How does a small antibody domain hold on to a surface rich in acidic side chains? Carboxylates are comfortable in water, and covering them costs energy unless they receive new partners. The site here mixes such groups with stretches of helix, strand and loop. It belongs to a multi-ubiquitin domain-containing protein from a Chloroflexota bacterium, and the binder is a nanobody. All structures and changes in binding described here come from computation, not experiment.

Target sequence: MVEQKDTITIVVNARQKVVPVEELTPDGEISFGQVLALASDTPGWLRPGTNIVYTVSFRNAAGRPPDGVLLEGQDVKIQDGTIFNATATDRS

Starting nanobody: QVQLVESGGGLVQPGGSLRLSCVASGFTSDYYSVNWFRQAPGKEREFVAGVYTSNGKIYYADSVKGRFTVSRDDAKNTVYLQMNSLKPEDTGVYYCKRLDDYLLRSLWGQGTQVTVSS

Backbone model:
Amino acid sequence: MVEQKDTITIVVNARQKVVPVEELTPDGEISFGQVLALASDTPGWLRPGTNIVYTVSFRNAAGRPPDGVLLEGQDVKIQDGTIFNATATDRS
Amino acid sequence: QVQLVESGGGLVQPGGSLRLSCVASGFTSDYYSVNWFRQAPGKEREFVAGVYTSNGKIYYADSVKGRFTVSRDDAKNTVYLQMNSLKPEDTGVYYCKRLDDYLLRSLWGQGTQVTVSS
């Protein structure tokens, strides 16, 4: 029996993440903040603080451009196999 | 200690109006979404409208466009659904669902009944 697909599988910092479609926009987009939450289990991840700068890049997104940088205040449309790389850097 | 509570439902005649409230407590993020869903007896839950602070967009199901309006009062941590020109087809239990982006945690409210009948 084939079940209807309600999730999208992506990669965040080389780890697979299963994202419920109901957590995305109606257009299938994931936000900067959601990606950081998924990345937060990365070894050595720095939690939010005054001097912590976060970056997010993506590849193989479902929209155009398929590769780029995701900024706070933006969403990107995802598909199975979309890849995010996120960093947390102490700027102080 | 997070909570999400809907209110404002009731019985109304076709063509009438109601305003639903979705009040959040225990949430601290400026980056969230709130989506309204409804479910009639014997039917699957369906999306009605939602607001996403991550992109600043508000979305509506085709069946409610032009009749329903979503608005926010951030000081009260409340999202409203203004429902005008109500039809019997709008009858159901209305739920709000809030997702805090940075926590990836969603919570459903208990639902509020809306009945549109003559």

Numbering runs sequentially along each chain, not by an antibody scheme. Initially, the binder's CDR2 lies against target residues Leu24 to Pro26 and Asp75, its CDR3 meets the helix around target Gly33, and its Arg45 and Lys97 pair with target Glu22. Each trial edits the current lead, beginning with this design.

Trial 1 combines Y52D in CDR2 with L103T in CDR3, and predicted affinity is far lower. In the lead, binder Tyr52 hydrogen-bonds to the backbone of target Leu24 and rests on Thr25 and Pro26, while binder Leu103 only grazes target Ala37. The variant has no reliable placement. Exchanging a broad ring for a short acid, beside an acidic surface, is the likelier cause.

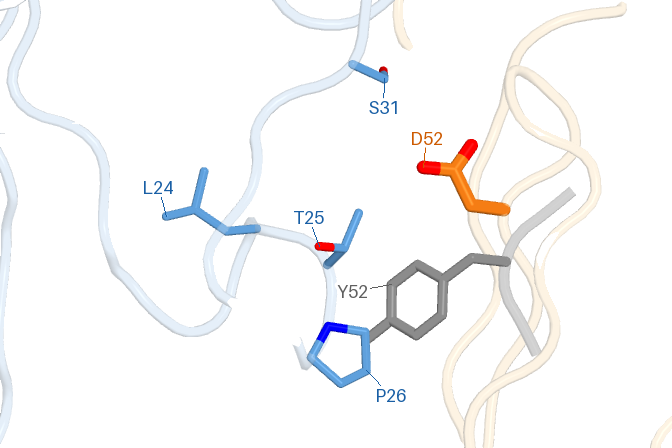
Y52D near target Leu24, Thr25 and Pro26, with the old side chain gray, the new one orange and target residues blue. The close-ups each come from a single predicted structure, whose polar contacts are dashed; some don't hold up in repeat predictions, and the text doesn't count them.

Trial 2, S54R with L104Q, is predicted to weaken binding greatly. Binder Arg54 replaces a hydrogen bond to target Asp75 with a salt bridge, which looks attractive. However, binder Gln104 gives up leucine's packing on target Gln34, Ala37 and Leu38 for a hydrogen bond to Ser40, and binder Asn55 stops packing against target Asp75. A new salt bridge does not guarantee a better interface.

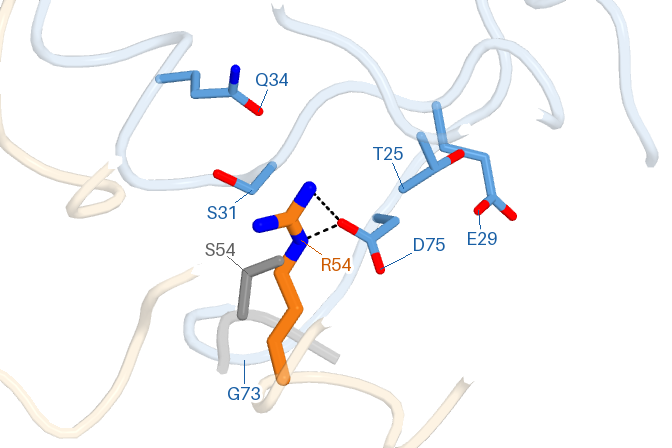
S54R among target Ser31, Gly73 and Asp75.

Trial 3 makes D101N and L104S in CDR3, a pair predicted to be very harmful. The lead's Asp101 hydrogen-bonds to target Ser31 and sits against Gly33 and Gln34, at a helix start, where a negative charge is often favorable. Asparagine removes that charge and serine removes the binder's Leu104 packing. No dependable pose remains to tell the effects apart.

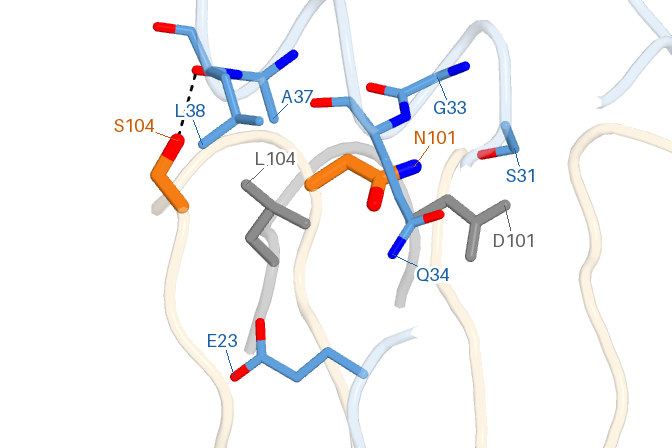
D101N and L104S beside target Ser31, Gly33, Gln34, Ala37 and Leu38.

With N55S, D101G and L104E in trial 4, predicted affinity drops steeply, and the model cannot settle on a complex. Serine shortens binder Asn55, which hydrogen-bonds to target Asp75. Glycine deletes the side chain facing target Ser31, and glutamate brings charge toward nonpolar target Ala37 and Leu38. Any of these could contribute.

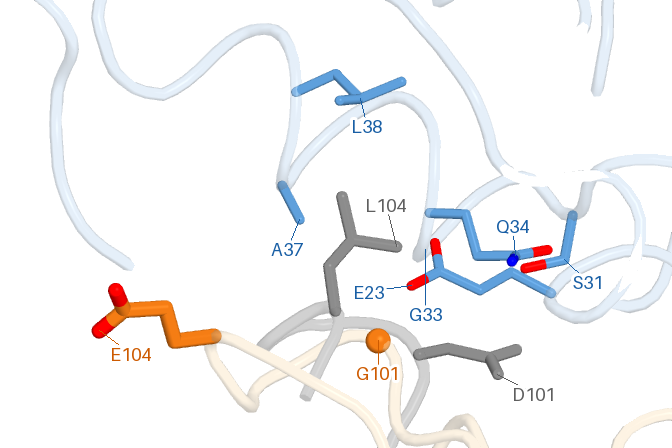
D101G and L104E, overlaid on the earlier pose, near target Ser31, Gln34, Ala37 and Leu38.

Trial 5 introduces V34T, N55S and L99F, which are predicted to weaken binding severely. Binder Val34, in CDR1, has no steady target contact, so threonine would presumably act through the nanobody's own structure. Serine again shortens the partner of target Asp75, and phenylalanine adds bulk where binder Leu99 meets target Glu23. The variant's position is uncertain.

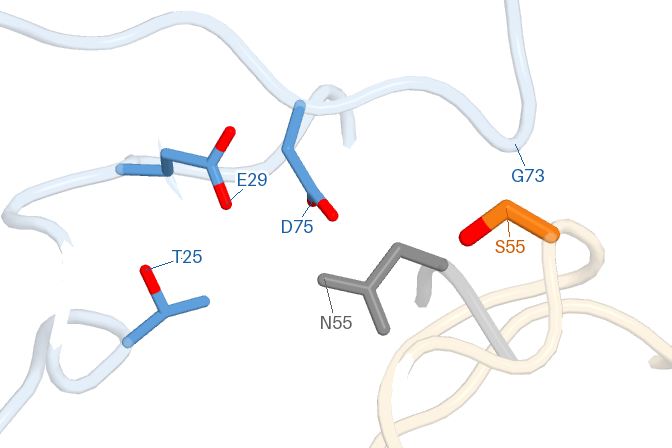
N55S with target Glu29, Gly73 and Asp75.

In trial 6, D101G and Y102R are predicted to do major harm, leaving no trustworthy pose. Binder Tyr102 lies against target Gly33 and Leu36 and hydrogen-bonds to Glu72. Arginine could in principle pair with that glutamate, but probably fits the helix less well than a ring, especially with a flexible glycine replacing its neighbor.

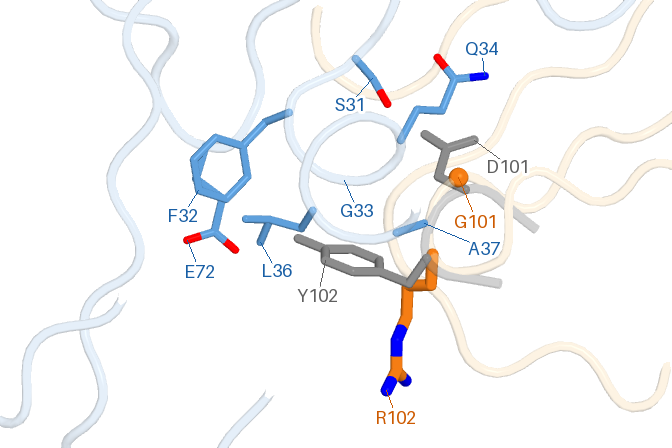
D101G and Y102R near target Ser31, Gly33, Leu36 and Glu72.

Trial 7 tests Y31N, Y52K and L99H, and predicted affinity is much lower. The edits replace binder side chains that pack against target Glu72, Thr25 and Pro26, and Glu23, respectively. No convincing complex forms. Both charges have now fared poorly at binder position 52, suggesting a need for a ring, although neither was tried alone.

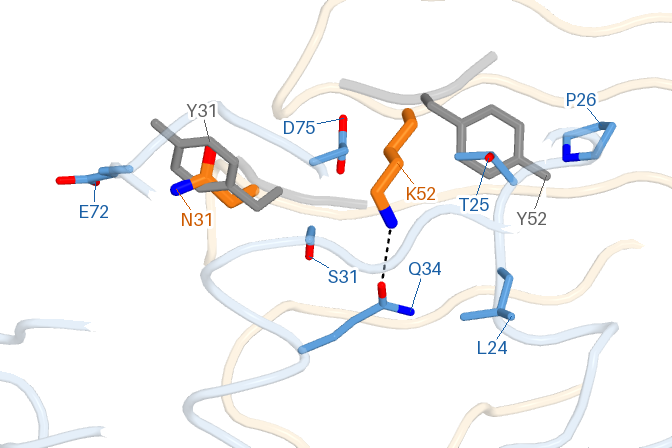
Y52K and Y31N with target Leu24, Thr25, Pro26 and Glu72.

Trial 8 brings Y52W, N55T and L103V, together predicted to strengthen binding. Binder Trp52 loses tyrosine's hydrogen bond but lays a larger ring against target Leu24 and Thr25. Binder Thr55 trades its predecessor's hydrogen bond for packing on target Gln74 and Asp75, and binder Val103 still only skims target Ala37.

Nearby, the unedited binder Lys57 gains salt bridges to target Glu29 and Asp75. These may compensate as binder Ser54 releases Asp75 and binder Tyr31 leaves target Glu72. The credit cannot be divided, and all three edits enter the current lead.

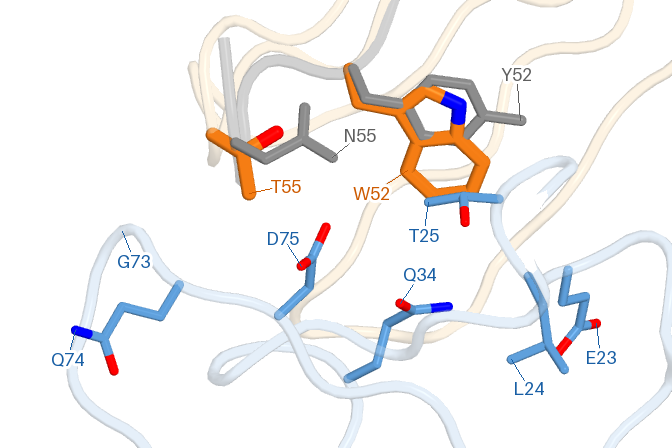
Y52W and N55T beside target Leu24, Thr25, Gln74 and Asp75.

Trial 9 pairs Y59K with L104Q, and predicted affinity is higher. In CDR2, binder Tyr59 had covered target Thr25 and Pro26 and hydrogen-bonded to Glu29. Lysine keeps the Pro26 contact and reaches target Asp27 with its charge. Binder Gln104 makes only glancing contact with the helix.

Around target Glu22, binder Asn35, Phe37 and Arg45 engage while Lys97 gives up its salt bridge there. Binder Asp101 also loses its bond to target Ser31. Both edits are carried forward. Since L104Q appeared in trial 2 as well, that setback may have come from Arg54 or from the different background.

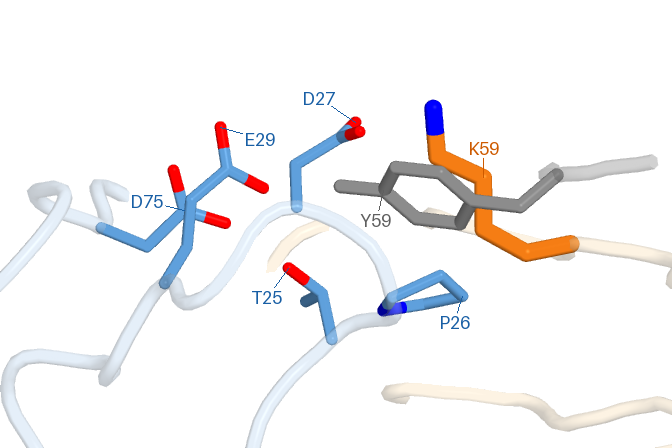
Y59K near target Thr25, Pro26, Asp27 and Glu29.

Trial 10, K59Y with L99T, is predicted to leave binding about the same. Binder Tyr59 recovers packing on target Thr25 at the cost of the Asp27 salt bridge. The smaller binder Thr99 keeps target Glu23 but loses Gln34. Elsewhere, binder Ser106 gains a hydrogen bond to Glu23, while binder Lys57 parts from target Glu29. Gains and losses may cancel, and the current lead stays.

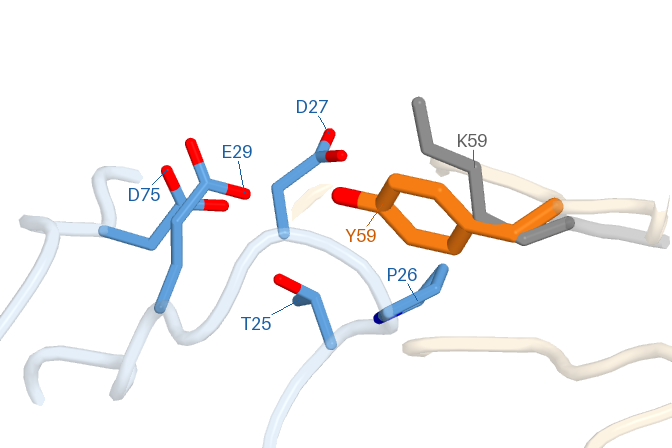
K59Y alongside target Thr25, Pro26 and Asp27.

For trial 11, the edits are T55N, D101E and Y102S, and predicted affinity falls sharply. In the current lead, binder Tyr102 nestles among target Phe32, Gly33, Leu36, Pro48 and Tyr54, with hydrogen bonds to Glu72 and, backbone to backbone, Gly33. Serine cannot fill that space. This plausibly explains the lack of a credible pose, though the edits facing target Asp75 and Gly33 may add to it.

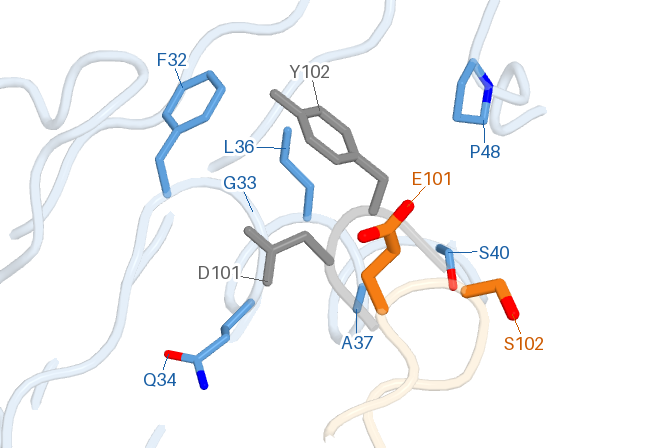
Y102S and D101E, superimposed on the earlier pose, with target Phe32, Gly33, Leu36 and Pro48.

Trial 12 applies V34M, K59Y and Q104L, which are predicted to weaken binding substantially. Binder Tyr59 and Leu104 regain much of their former packing, and Met34 makes no steady target contact. Yet the nanobody shifts, separating its Asn35 from target Glu22, Lys57 from target Asp75, and Tyr102 from target Phe32. Because K59Y was tolerated in trial 10, suspicion falls on the other edits, perhaps methionine crowding the nanobody's interior.

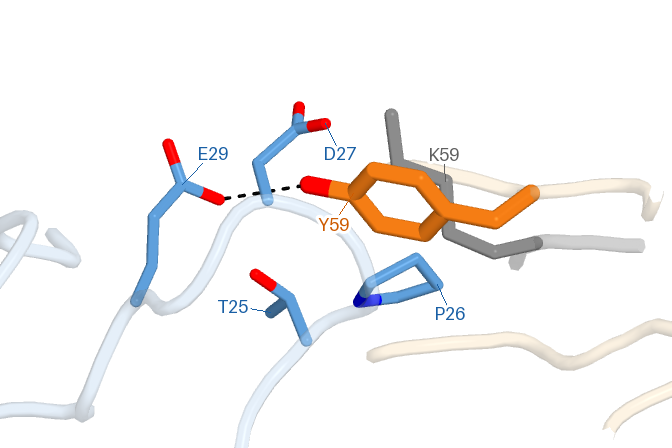
K59Y with target Thr25, Pro26, Asp27 and Glu29.

Trial 13 combines N35S, K97R and Y102R and is predicted to be highly harmful. In the lead, binder Asn35 bonds to the backbone of target Glu22, and binder Lys97 pairs with target Glu23. Serine may be too short, arginine changes the geometry of the charge, and the ring at binder position 102 is removed again. The resulting pose is too uncertain to interpret.

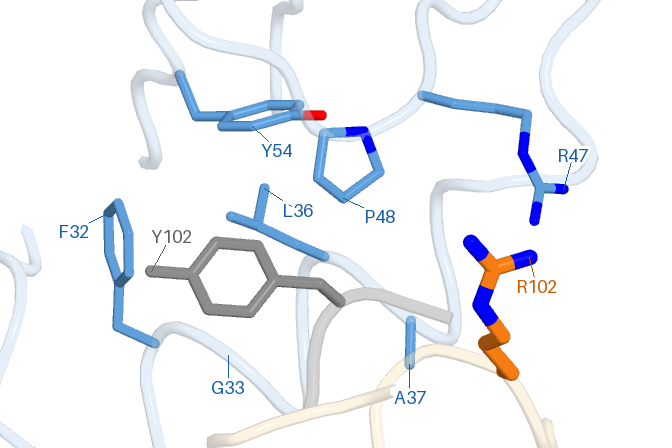
Y102R, laid onto the earlier pose, among target Phe32, Gly33, Leu36, Pro48 and Tyr54.

T55D and K57L make up trial 14, and predicted affinity is far lower, with no reliable complex. Aspartate puts a negative charge where binder Thr55 touches target Asp75, while leucine removes the charge that pairs with target Glu29 and Asp75. Repulsion combined with lost attraction is a reasonable reading.

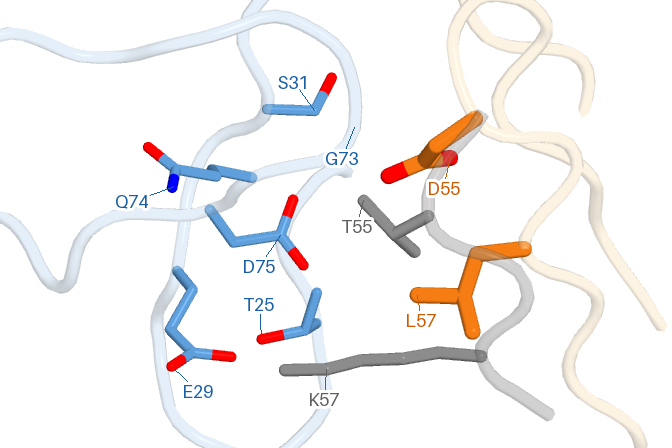
T55D and K57L near target Glu29, Gln74 and Asp75.

In trial 15, T55N and L99F are predicted to weaken binding greatly, again without a settled pose. Asparagine replaces the threonine against target Gln74 and Asp75, but it was compatible with the starting design. Phenylalanine, as in trial 5, may be too bulky for the space binder Leu99 occupies by target Glu23 and Gln34.

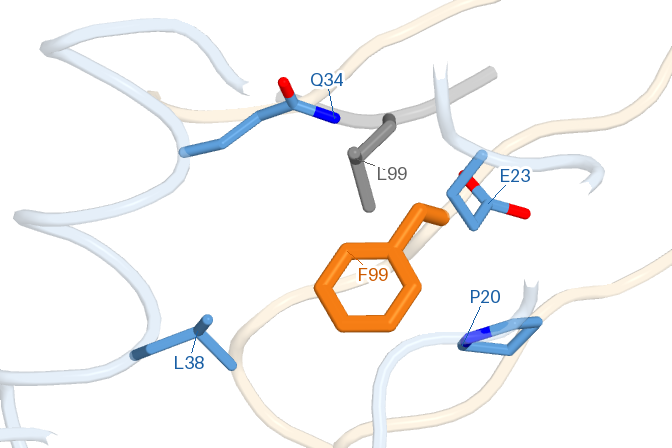
L99F beside target Glu23, Gln34 and Leu38.

Trial 16 makes L99T, Q104P and R105L in CDR3, and the combination is predicted to be helpful. Binder Thr99 keeps target Glu23 and releases Gln34. As in trial 10, binder Ser106 gains a hydrogen bond to Glu23 and binder Lys97 packs against target Glu22, so the smaller residue may be making room. Binder Pro104 only brushes the helix, and position 105 has no steady contact before or after. Proline might stiffen the loop, but the contacts do not explain these two edits' contributions. All three are kept.

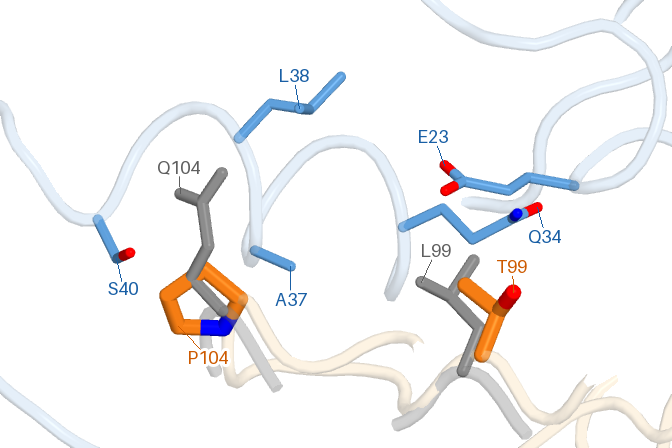
L99T and Q104P with target Glu23, Gln34, Ala37 and Ser40.

This design is the best overall, with a confidently modelled interface and much higher predicted affinity than the start. It carries Y52W, N55T, Y59K, L99T, L103V, L104P and R105L.

Final nanobody: QVQLVESGGGLVQPGGSLRLSCVASGFTSDYYSVNWFRQAPGKEREFVAGVWTSTGKIKYADSVKGRFTVSRDDAKNTVYLQMNSLKPEDTGVYYCKRTDDYVPLSLWGQGTQVTVSS

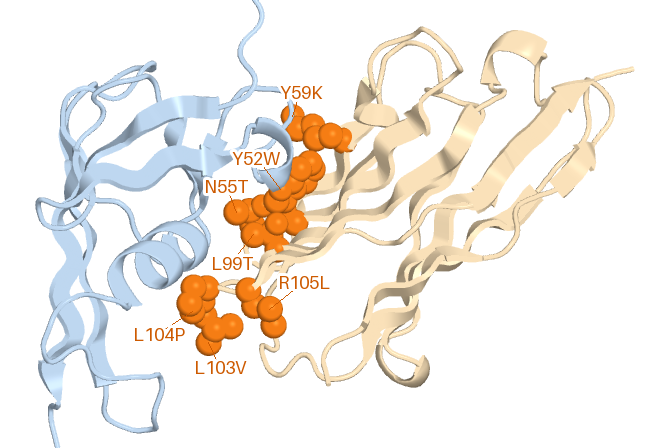
The whole final complex, with the target pale blue, the binder pale orange and side chains that differ from the start as orange spheres.

The predictions favor aromatic packing surrounded by partners for the target's acids. Binder Tyr102 fills the space beside target Gly33 and Leu36, while Trp52 and framework Phe47 cover the target's Leu24 to Pro26 stretch. Positive charges suit binder position 57, facing target Glu29 and Asp75, and positions 45 and 97, facing target Glu22 and Glu23. Binder Asn35, Phe37, Ser106 and Trp108 also surround that glutamate pair. At binder position 59, lysine reaches target Asp27, although tyrosine can serve.

Compact threonine is favored at binder positions 55 and 99, and Asp101 and Val34 are best retained. Position 104 need not pack closely. The predictions discourage losing the ring at 52 or 102, placing a ring at 99, putting an acid opposite target Asp75, or adding positive charge indiscriminately, as with arginine at 54 or 102. Since every trial combines edits, these preferences remain inferences from the pattern as a whole.